User: The target is a DUF2089 domain-containing protein from Bacillota, possibly just one domain of it: MNIVPDWMNNLEDEDIVFIKKFILASGSLKEIASEYNVTYPTVRLRLDRLIQKIKISEDTANEPYIALIKRLAINDKIDFDTAKILISEYKKIKDK

The starting design is a 66-residue minibinder: SAELLRILRRNLRILESLNEKYREKAAQGQLTPEKRRRFRINVGGNEEIIEALREQIAREEEAEAQ

Predicted structure:
């Protein structure tokens, strides 16, 4: 397969490494925390952010504009309030 | 559709106005280094959305001209 799946479009190399370690640990965040010598809450925050990135990539197939806004907001590139306004205005069309 | 174009143009105008405001404040030199960096990041992020809006507006205008 020569193309990257859509859900990987927002992922950095560091995200890919984390996914591999998560699979090799059979989903044990405690084991990952031990390997990285970090706290469990730190690993959980990392996983939660990764999950959000994947969910945004799934939205890209259906709503590319909304996915772009969410991606920029999650990466702290735009204000959260700005993202809310843009999404709210756009969804008025879709909710007709 | 005319309603879609109106909303897209409104969102474009919001972002352009916000970026103009950020650039004016940054030019005045009244910001801390951290806040200036934050405005620069936000301008860049808003520009990504602006470009997407301009492309979608152009496509919608082309479709309505047919």

Where do they meet?

Model: Two binder helices lie against a mostly helical patch of the target. The first runs along the target's Thr82, Leu86, Glu89, Tyr90 and Ile93. The second covers the target's Tyr65 and Leu72 and a loop containing Asp76, Lys77 and Ile78. Every structure and binding outcome here is a computational prediction rather than a measurement.

User: Call the best design so far the parent, with each swap made on it. Could Asn11 to Trp give the binder a tighter hold on the target?

Model: No, a much looser hold is predicted. Asn11, on the binder's first helix, hydrogen bonds to the target's Tyr65 and to the backbone of Leu86, while also resting against that leucine. With Trp, no reliable bound arrangement emerges. Its large double ring probably cannot fit where the small amide sits.

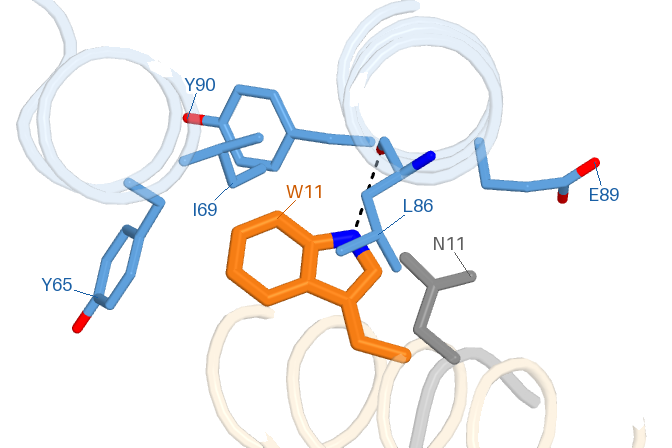
Asn11 to Trp, with the old side chain in gray, the new one in orange, and target residues including Tyr65, Leu86 and Glu89 in blue. Throughout, dashed lines are the polar contacts of just the one model drawn; only those that persist from model to model count as bonds in the text.

User: What happens to binding in the Ile14 to Phe design?

Model: It likely stays put. Ile14, on the first helix, only grazes the target's Ile85. Phe settles against that residue, but the binder's Asn11 loses its hydrogen bonds. The gain and loss may offset each other, and the swap is not kept.

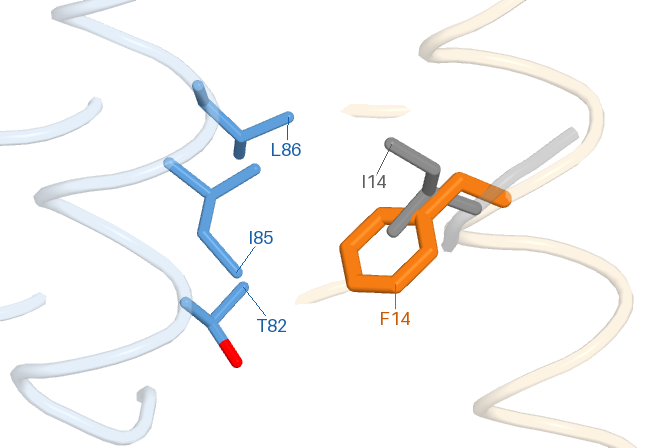
Ile14 to Phe beside the target's Thr82, Ile85 and Leu86.

User: In short, what is the expected effect of Leu4 to Gln?

Model: It is expected to diminish binding greatly. Leu4, near the start of the first helix, makes a hydrophobic contact with the target's Ile93. With Gln, the binder cannot be placed with confidence, which suggests that a polar amide is a poor substitute against this greasy surface.

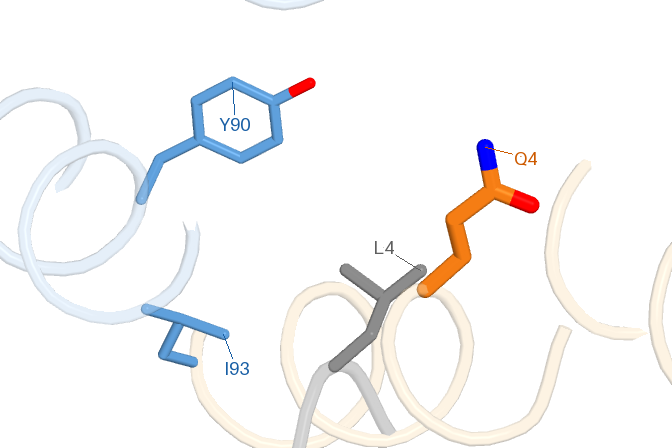
Leu4 to Gln near the target's Tyr90 and Ile93.

User: If the binder carried Leu53 to Phe, would its binding get stronger?

Model: No, it is predicted to weaken sharply. Leu53, on the second helix, leans on the target's Tyr65, and the Phe design has no dependable docking position. Both side chains are hydrophobic, so the trouble may be the size and flat shape of the ring.

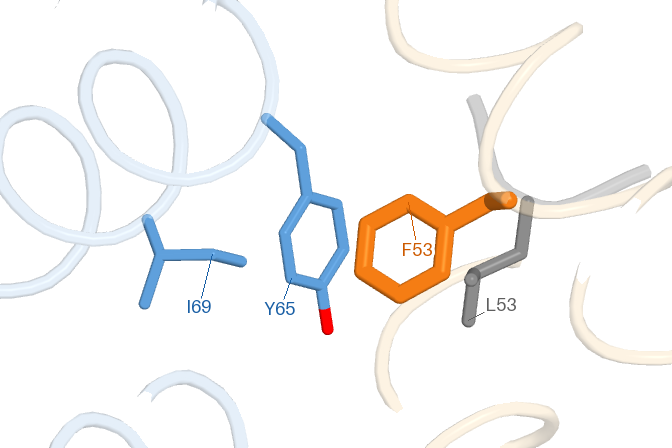
Leu53 to Phe near the target's Tyr65 and Ile69.

User: How would you describe the impact of Leu4 to Asp?

Model: Negative, most likely. Asp still touches the target's Ile93, as Leu does, and the binder's Ile7 and Leu8 gain contacts with the target's Lys92 and Ile93, respectively. Even so, both polar replacements lose ground, pointing to a hydrophobic preference here. The contacts do not explain why charged Asp costs less than Gln.

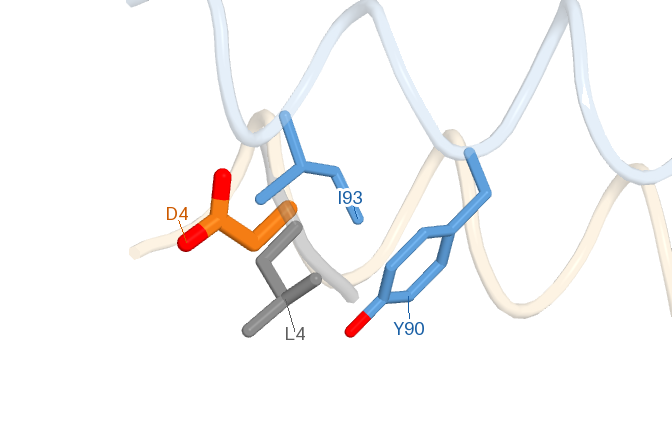
Leu4 to Asp alongside the target's Tyr90 and Ile93.

User: Could Glu20 to Arg tighten the binder's hold?

Model: No, the modelled hold stays similar. Neither side chain at this first-helix position makes lasting contact with the target, which is probably why reversing the charge matters so little. The parent keeps Glu.

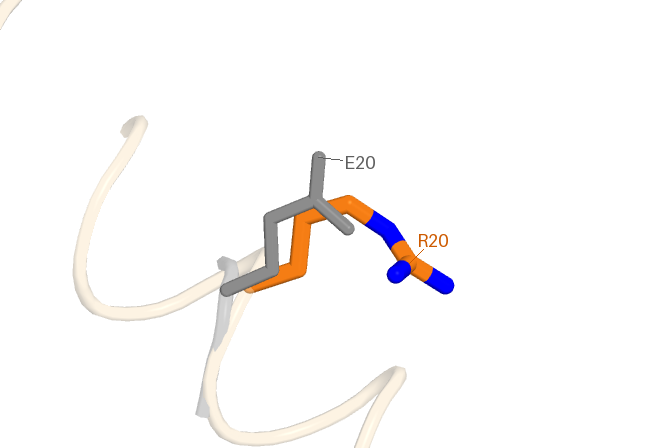
Glu20 to Arg, with no target residue close enough to draw.

User: What happens to binding with Ile7 to Val?

Model: It is predicted to stay level. Ile7, on the first helix, lies against the target's Glu89 and Ile93. Val is a carbon smaller but similarly branched and reaches both, so the extra carbon seems dispensable. The swap is not carried forward.

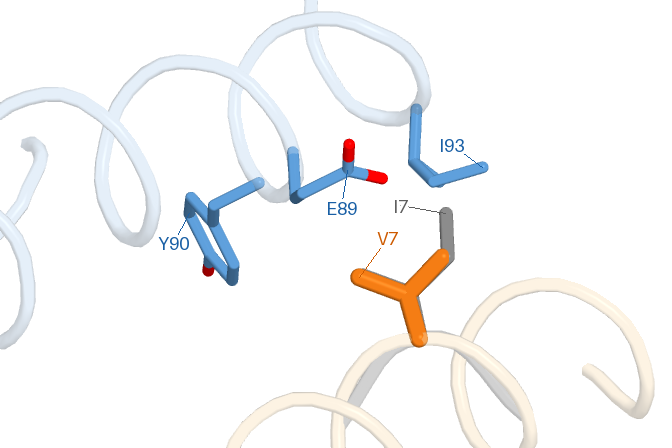
Ile7 to Val with the target's Glu89, Tyr90 and Ile93.

User: What effect is expected from Gly45 to Tyr?

Model: A large loss of binding is expected. Gly45, on the second helix, just brushes the target's Leu72, Lys77 and Ile78. With Tyr, no convincing complex forms. Having no side chain, glycine may let the helix approach the target's loop more closely than a bulky ring allows.

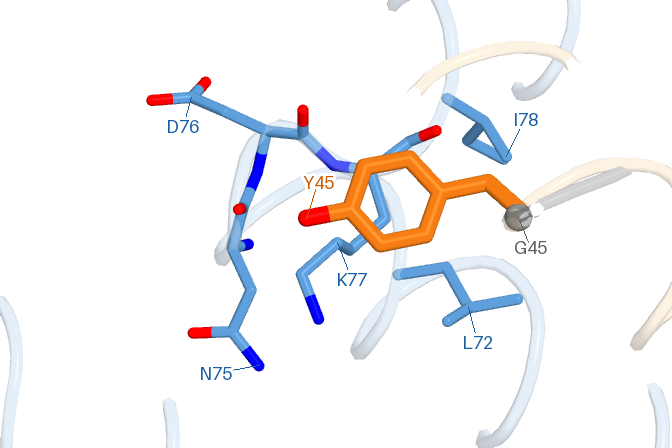
Gly45 to Tyr, laid onto the parent's pose, near the target's Leu72, Asp76, Lys77 and Ile78.

User: Would Ile49 to Val make binding stronger?

Model: No, the prediction is that it weakens. Ile49, on the second helix, nestles among the target's Tyr65, Leu72, Ile78 and Leu86, whereas Val retains only Tyr65. The same trimming that is tolerated at binder position 7 appears to leave a hydrophobic hollow underfilled here.

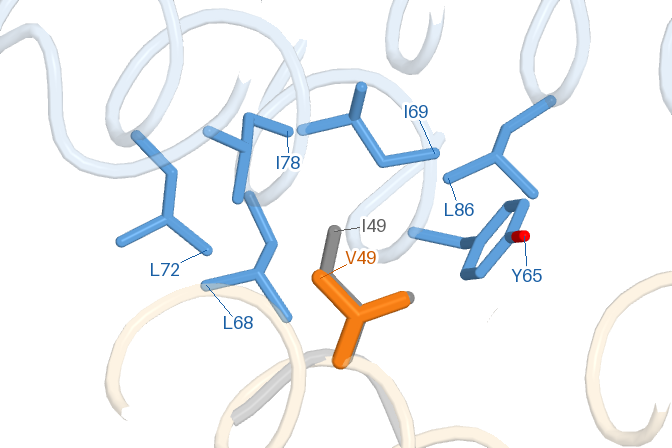
Ile49 to Val among target residues including Tyr65, Leu72, Ile78 and Leu86.

User: How would you describe the impact of Ile41 to Pro?

Model: Strongly negative, most likely. Ile41 rests against Lys77 in the target's loop, and with Pro the binder's placement becomes uncertain. Proline lacks the backbone hydrogen used in helical hydrogen bonding, so it may distort the second helix as well as disturb that contact.

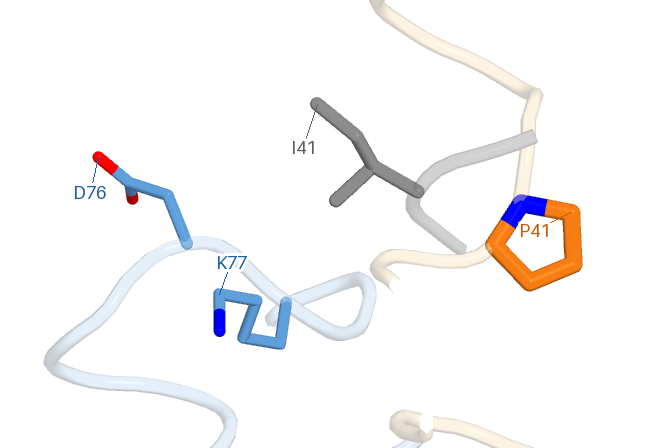
Ile41 to Pro, laid onto the parent's pose, beside the target's Asp76 and Lys77.

User: Could Gly45 to Val give a tighter hold?

Model: No, the computed hold is far looser. Where Gly skims the target's Leu72, Lys77 and Ile78, Val leaves the binder without a reliable fit. Since Val and Tyr both fare badly, there seems to be little room for a side chain of even modest size.

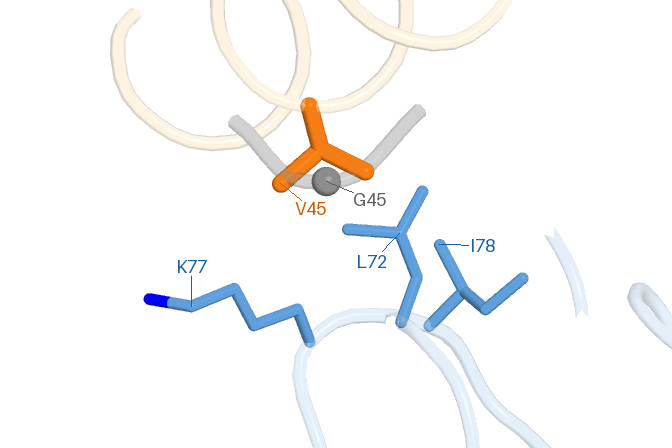
Gly45 to Val facing the target's Leu72, Lys77 and Ile78.

User: What happens to binding in the Leu53 to Met design?

Model: It likely drops steeply. Leu sits against the target's Tyr65, while Met yields no trustworthy bound structure. Taken with the Phe result, this suggests that hydrophobicity alone is insufficient and that leucine's compact, branched shape matters. The starting design is still the parent.

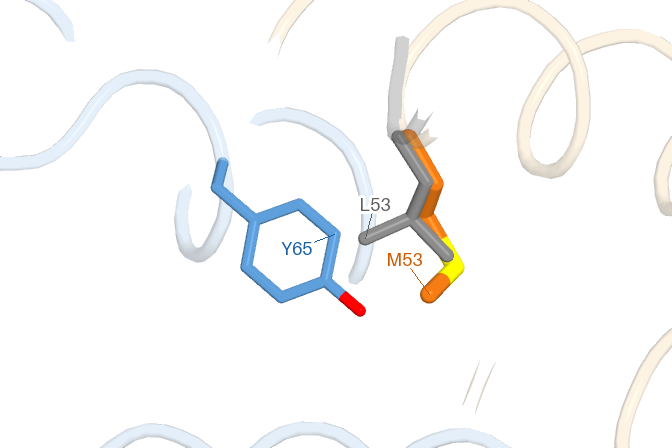
Leu53 to Met, laid onto the parent's pose, next to the target's Tyr65.

User: Briefly, what is the expected effect of Gln56 to Met?

Model: It is expected to enhance binding. Gln56, on the second helix, makes only glancing contact with the target's Tyr65 and Tyr90, whereas Met packs against both. A flexible, sulfur-containing side chain suits aromatic rings, and it is probably easier to bury there than a polar amide. This design becomes the parent.

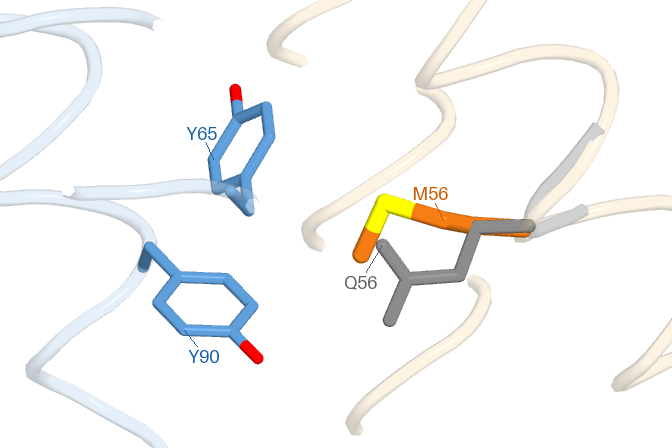
Gln56 to Met by the target's Tyr65 and Tyr90.

User: If this parent carried Asn11 to His, would binding get stronger?

Model: Yes, it is predicted to get stronger. Like Asn, His hydrogen bonds to the target's Tyr65 and touches Leu86. It trades the bond to the Leu86 backbone for one to the target's Glu89 and adds packing against Tyr65, although the binder's Ile49 loses touch with Leu86. A small polar ring may work by combining hydrogen bonding with a broader surface, without the bulk of Trp. The new parent carries His11 and Met56.

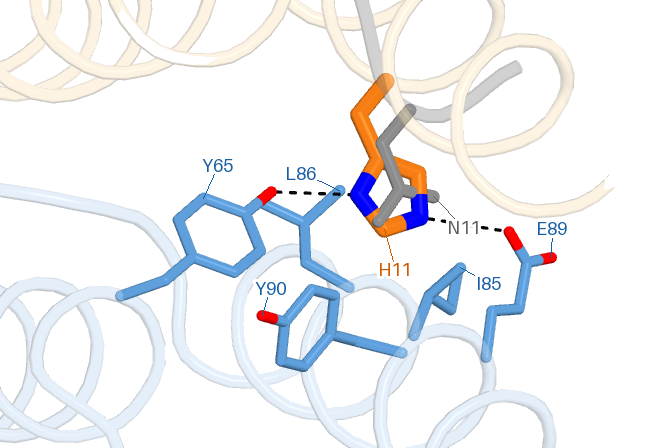
Asn11 to His amid target residues including Tyr65, Leu86 and Glu89.

User: How would you describe the impact of His11 to Leu?

Model: Very negative, most likely. Leu cannot supply the side-chain hydrogen bonds that His makes to the target's Tyr65 and Glu89, and no well-defined complex results. Across Asn, His, Trp and Leu, the position appears to favor a compact polar residue. His stays.

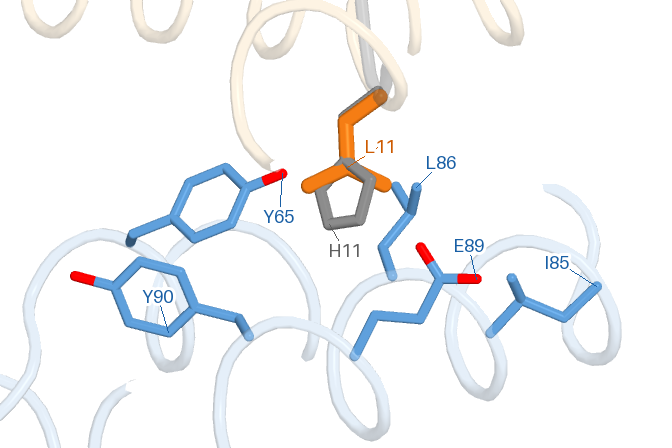
His11 to Leu, laid onto the parent's pose, with target residues including Tyr65, Leu86 and Glu89.

User: Could Ala52 to Leu give the binder a firmer grip?

Model: No, the predicted grip is similar. Ala52, on the second helix, scarcely reaches the target's Leu68, while Leu presses against both Leu68 and Tyr65. The contacts do not show why this added packing brings no benefit. The parent keeps Ala.

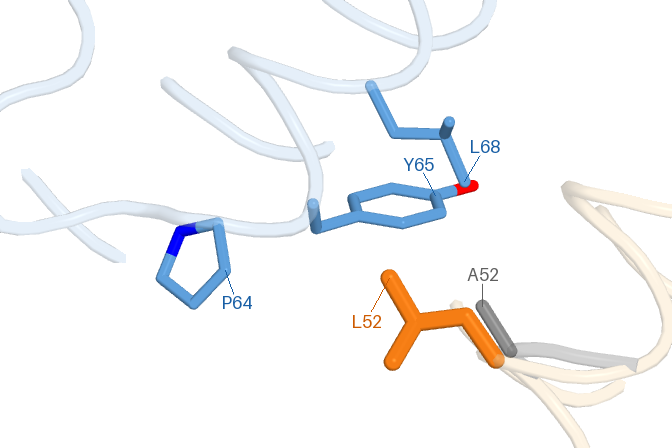
Ala52 to Leu near the target's Pro64, Tyr65 and Leu68.

User: What happens to binding with Arg38 to Tyr?

Model: It likely stays about the same. Arg38, on the second helix, hydrogen bonds to the backbone of the target's Asp76, and Tyr has no persistent target contact. That bond may be worth little because water can take its place. The parent is unchanged.

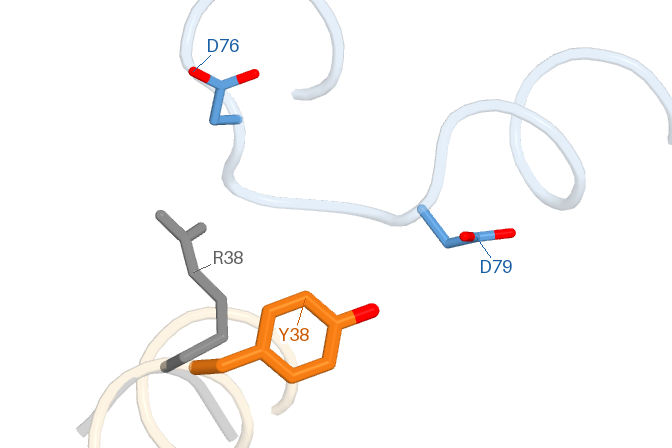
Arg38 to Tyr near the target's Asp76 and Asp79.

User: What is the expected effect of Leu15 to Phe?

Model: It is expected to diminish binding. Both side chains meet the target's Leu86, but elsewhere on the first helix, Arg10 stops packing against the target's Glu89 and Leu18 comes away from the target's Thr82. The larger ring may nudge the helix out of position, so a contact that looks preserved can carry a cost further along. Leu stays.

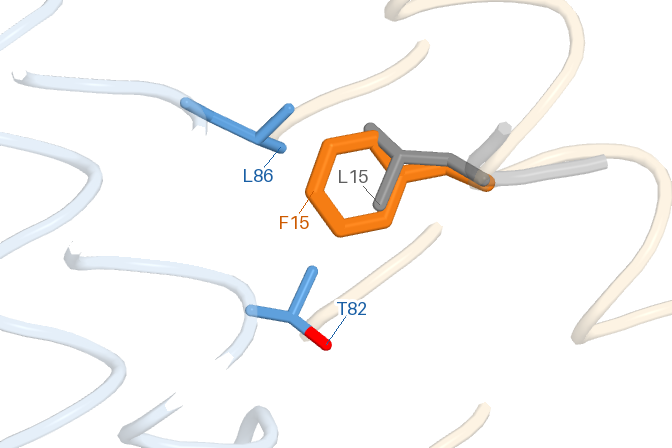
Leu15 to Phe beside the target's Thr82 and Leu86.

User: If the binder carried Lys25 to Ala, would it bind more strongly?

Model: No, computed binding stays about the same. Neither Lys nor Ala at this first-helix position engages the target consistently. A salt bridge that the parent makes between its Glu48 and the target's Arg71 disappears, for no evident reason and with no apparent cost. The swap is not kept.

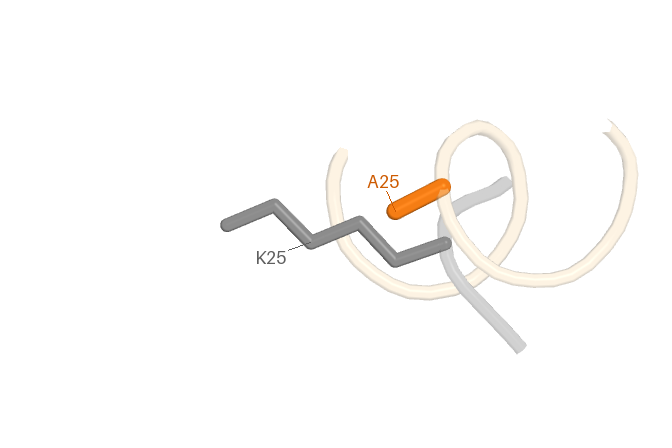
Lys25 to Ala, with no target residue near enough to show.

User: Which design comes out best overall?

Model: The one combining Gln56 to Met and Asn11 to His, which has a confidently modelled interface and is predicted to bind far better than the start. Its sequence is: SAELLRILRRHLRILESLNEKYREKAAQGQLTPEKRRRFRINVGGNEEIIEALREMIAREEEAEAQ

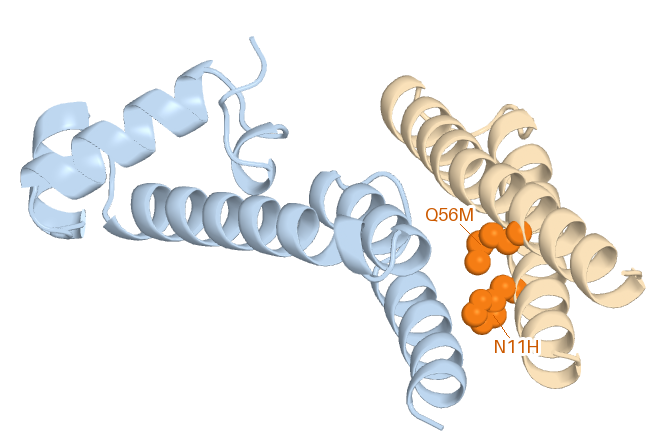
The whole final complex, with the target in pale blue, the binder in pale orange, and the binder's changed side chains, His11 and Met56, as orange spheres.

User: What does this target want from a binder?

Model: The predictions favor close, well-shaped packing around the target's Tyr65, Leu86 and Tyr90. At binder position 11, they prefer a compact hydrogen-bonding residue, with His the best of those tried. On the second helix, they favor Met56 against the target's tyrosines, Leu53 for its shape, Ile49 for its reach, and Gly45 beside the target's loop. On the first, they favor hydrophobic Leu at position 4 and Leu over Phe at 15.

They argue against polar residues at binder position 4, very bulky or purely hydrophobic ones at 11, added bulk at 15 or 45, a shorter side chain at 49, Phe or Met at 53, and proline at 41. The swaps tried at 7, 14, 20, 25, 38 and 52 make little predicted difference, even where they add packing, so an extra contact alone is no assurance of a better design.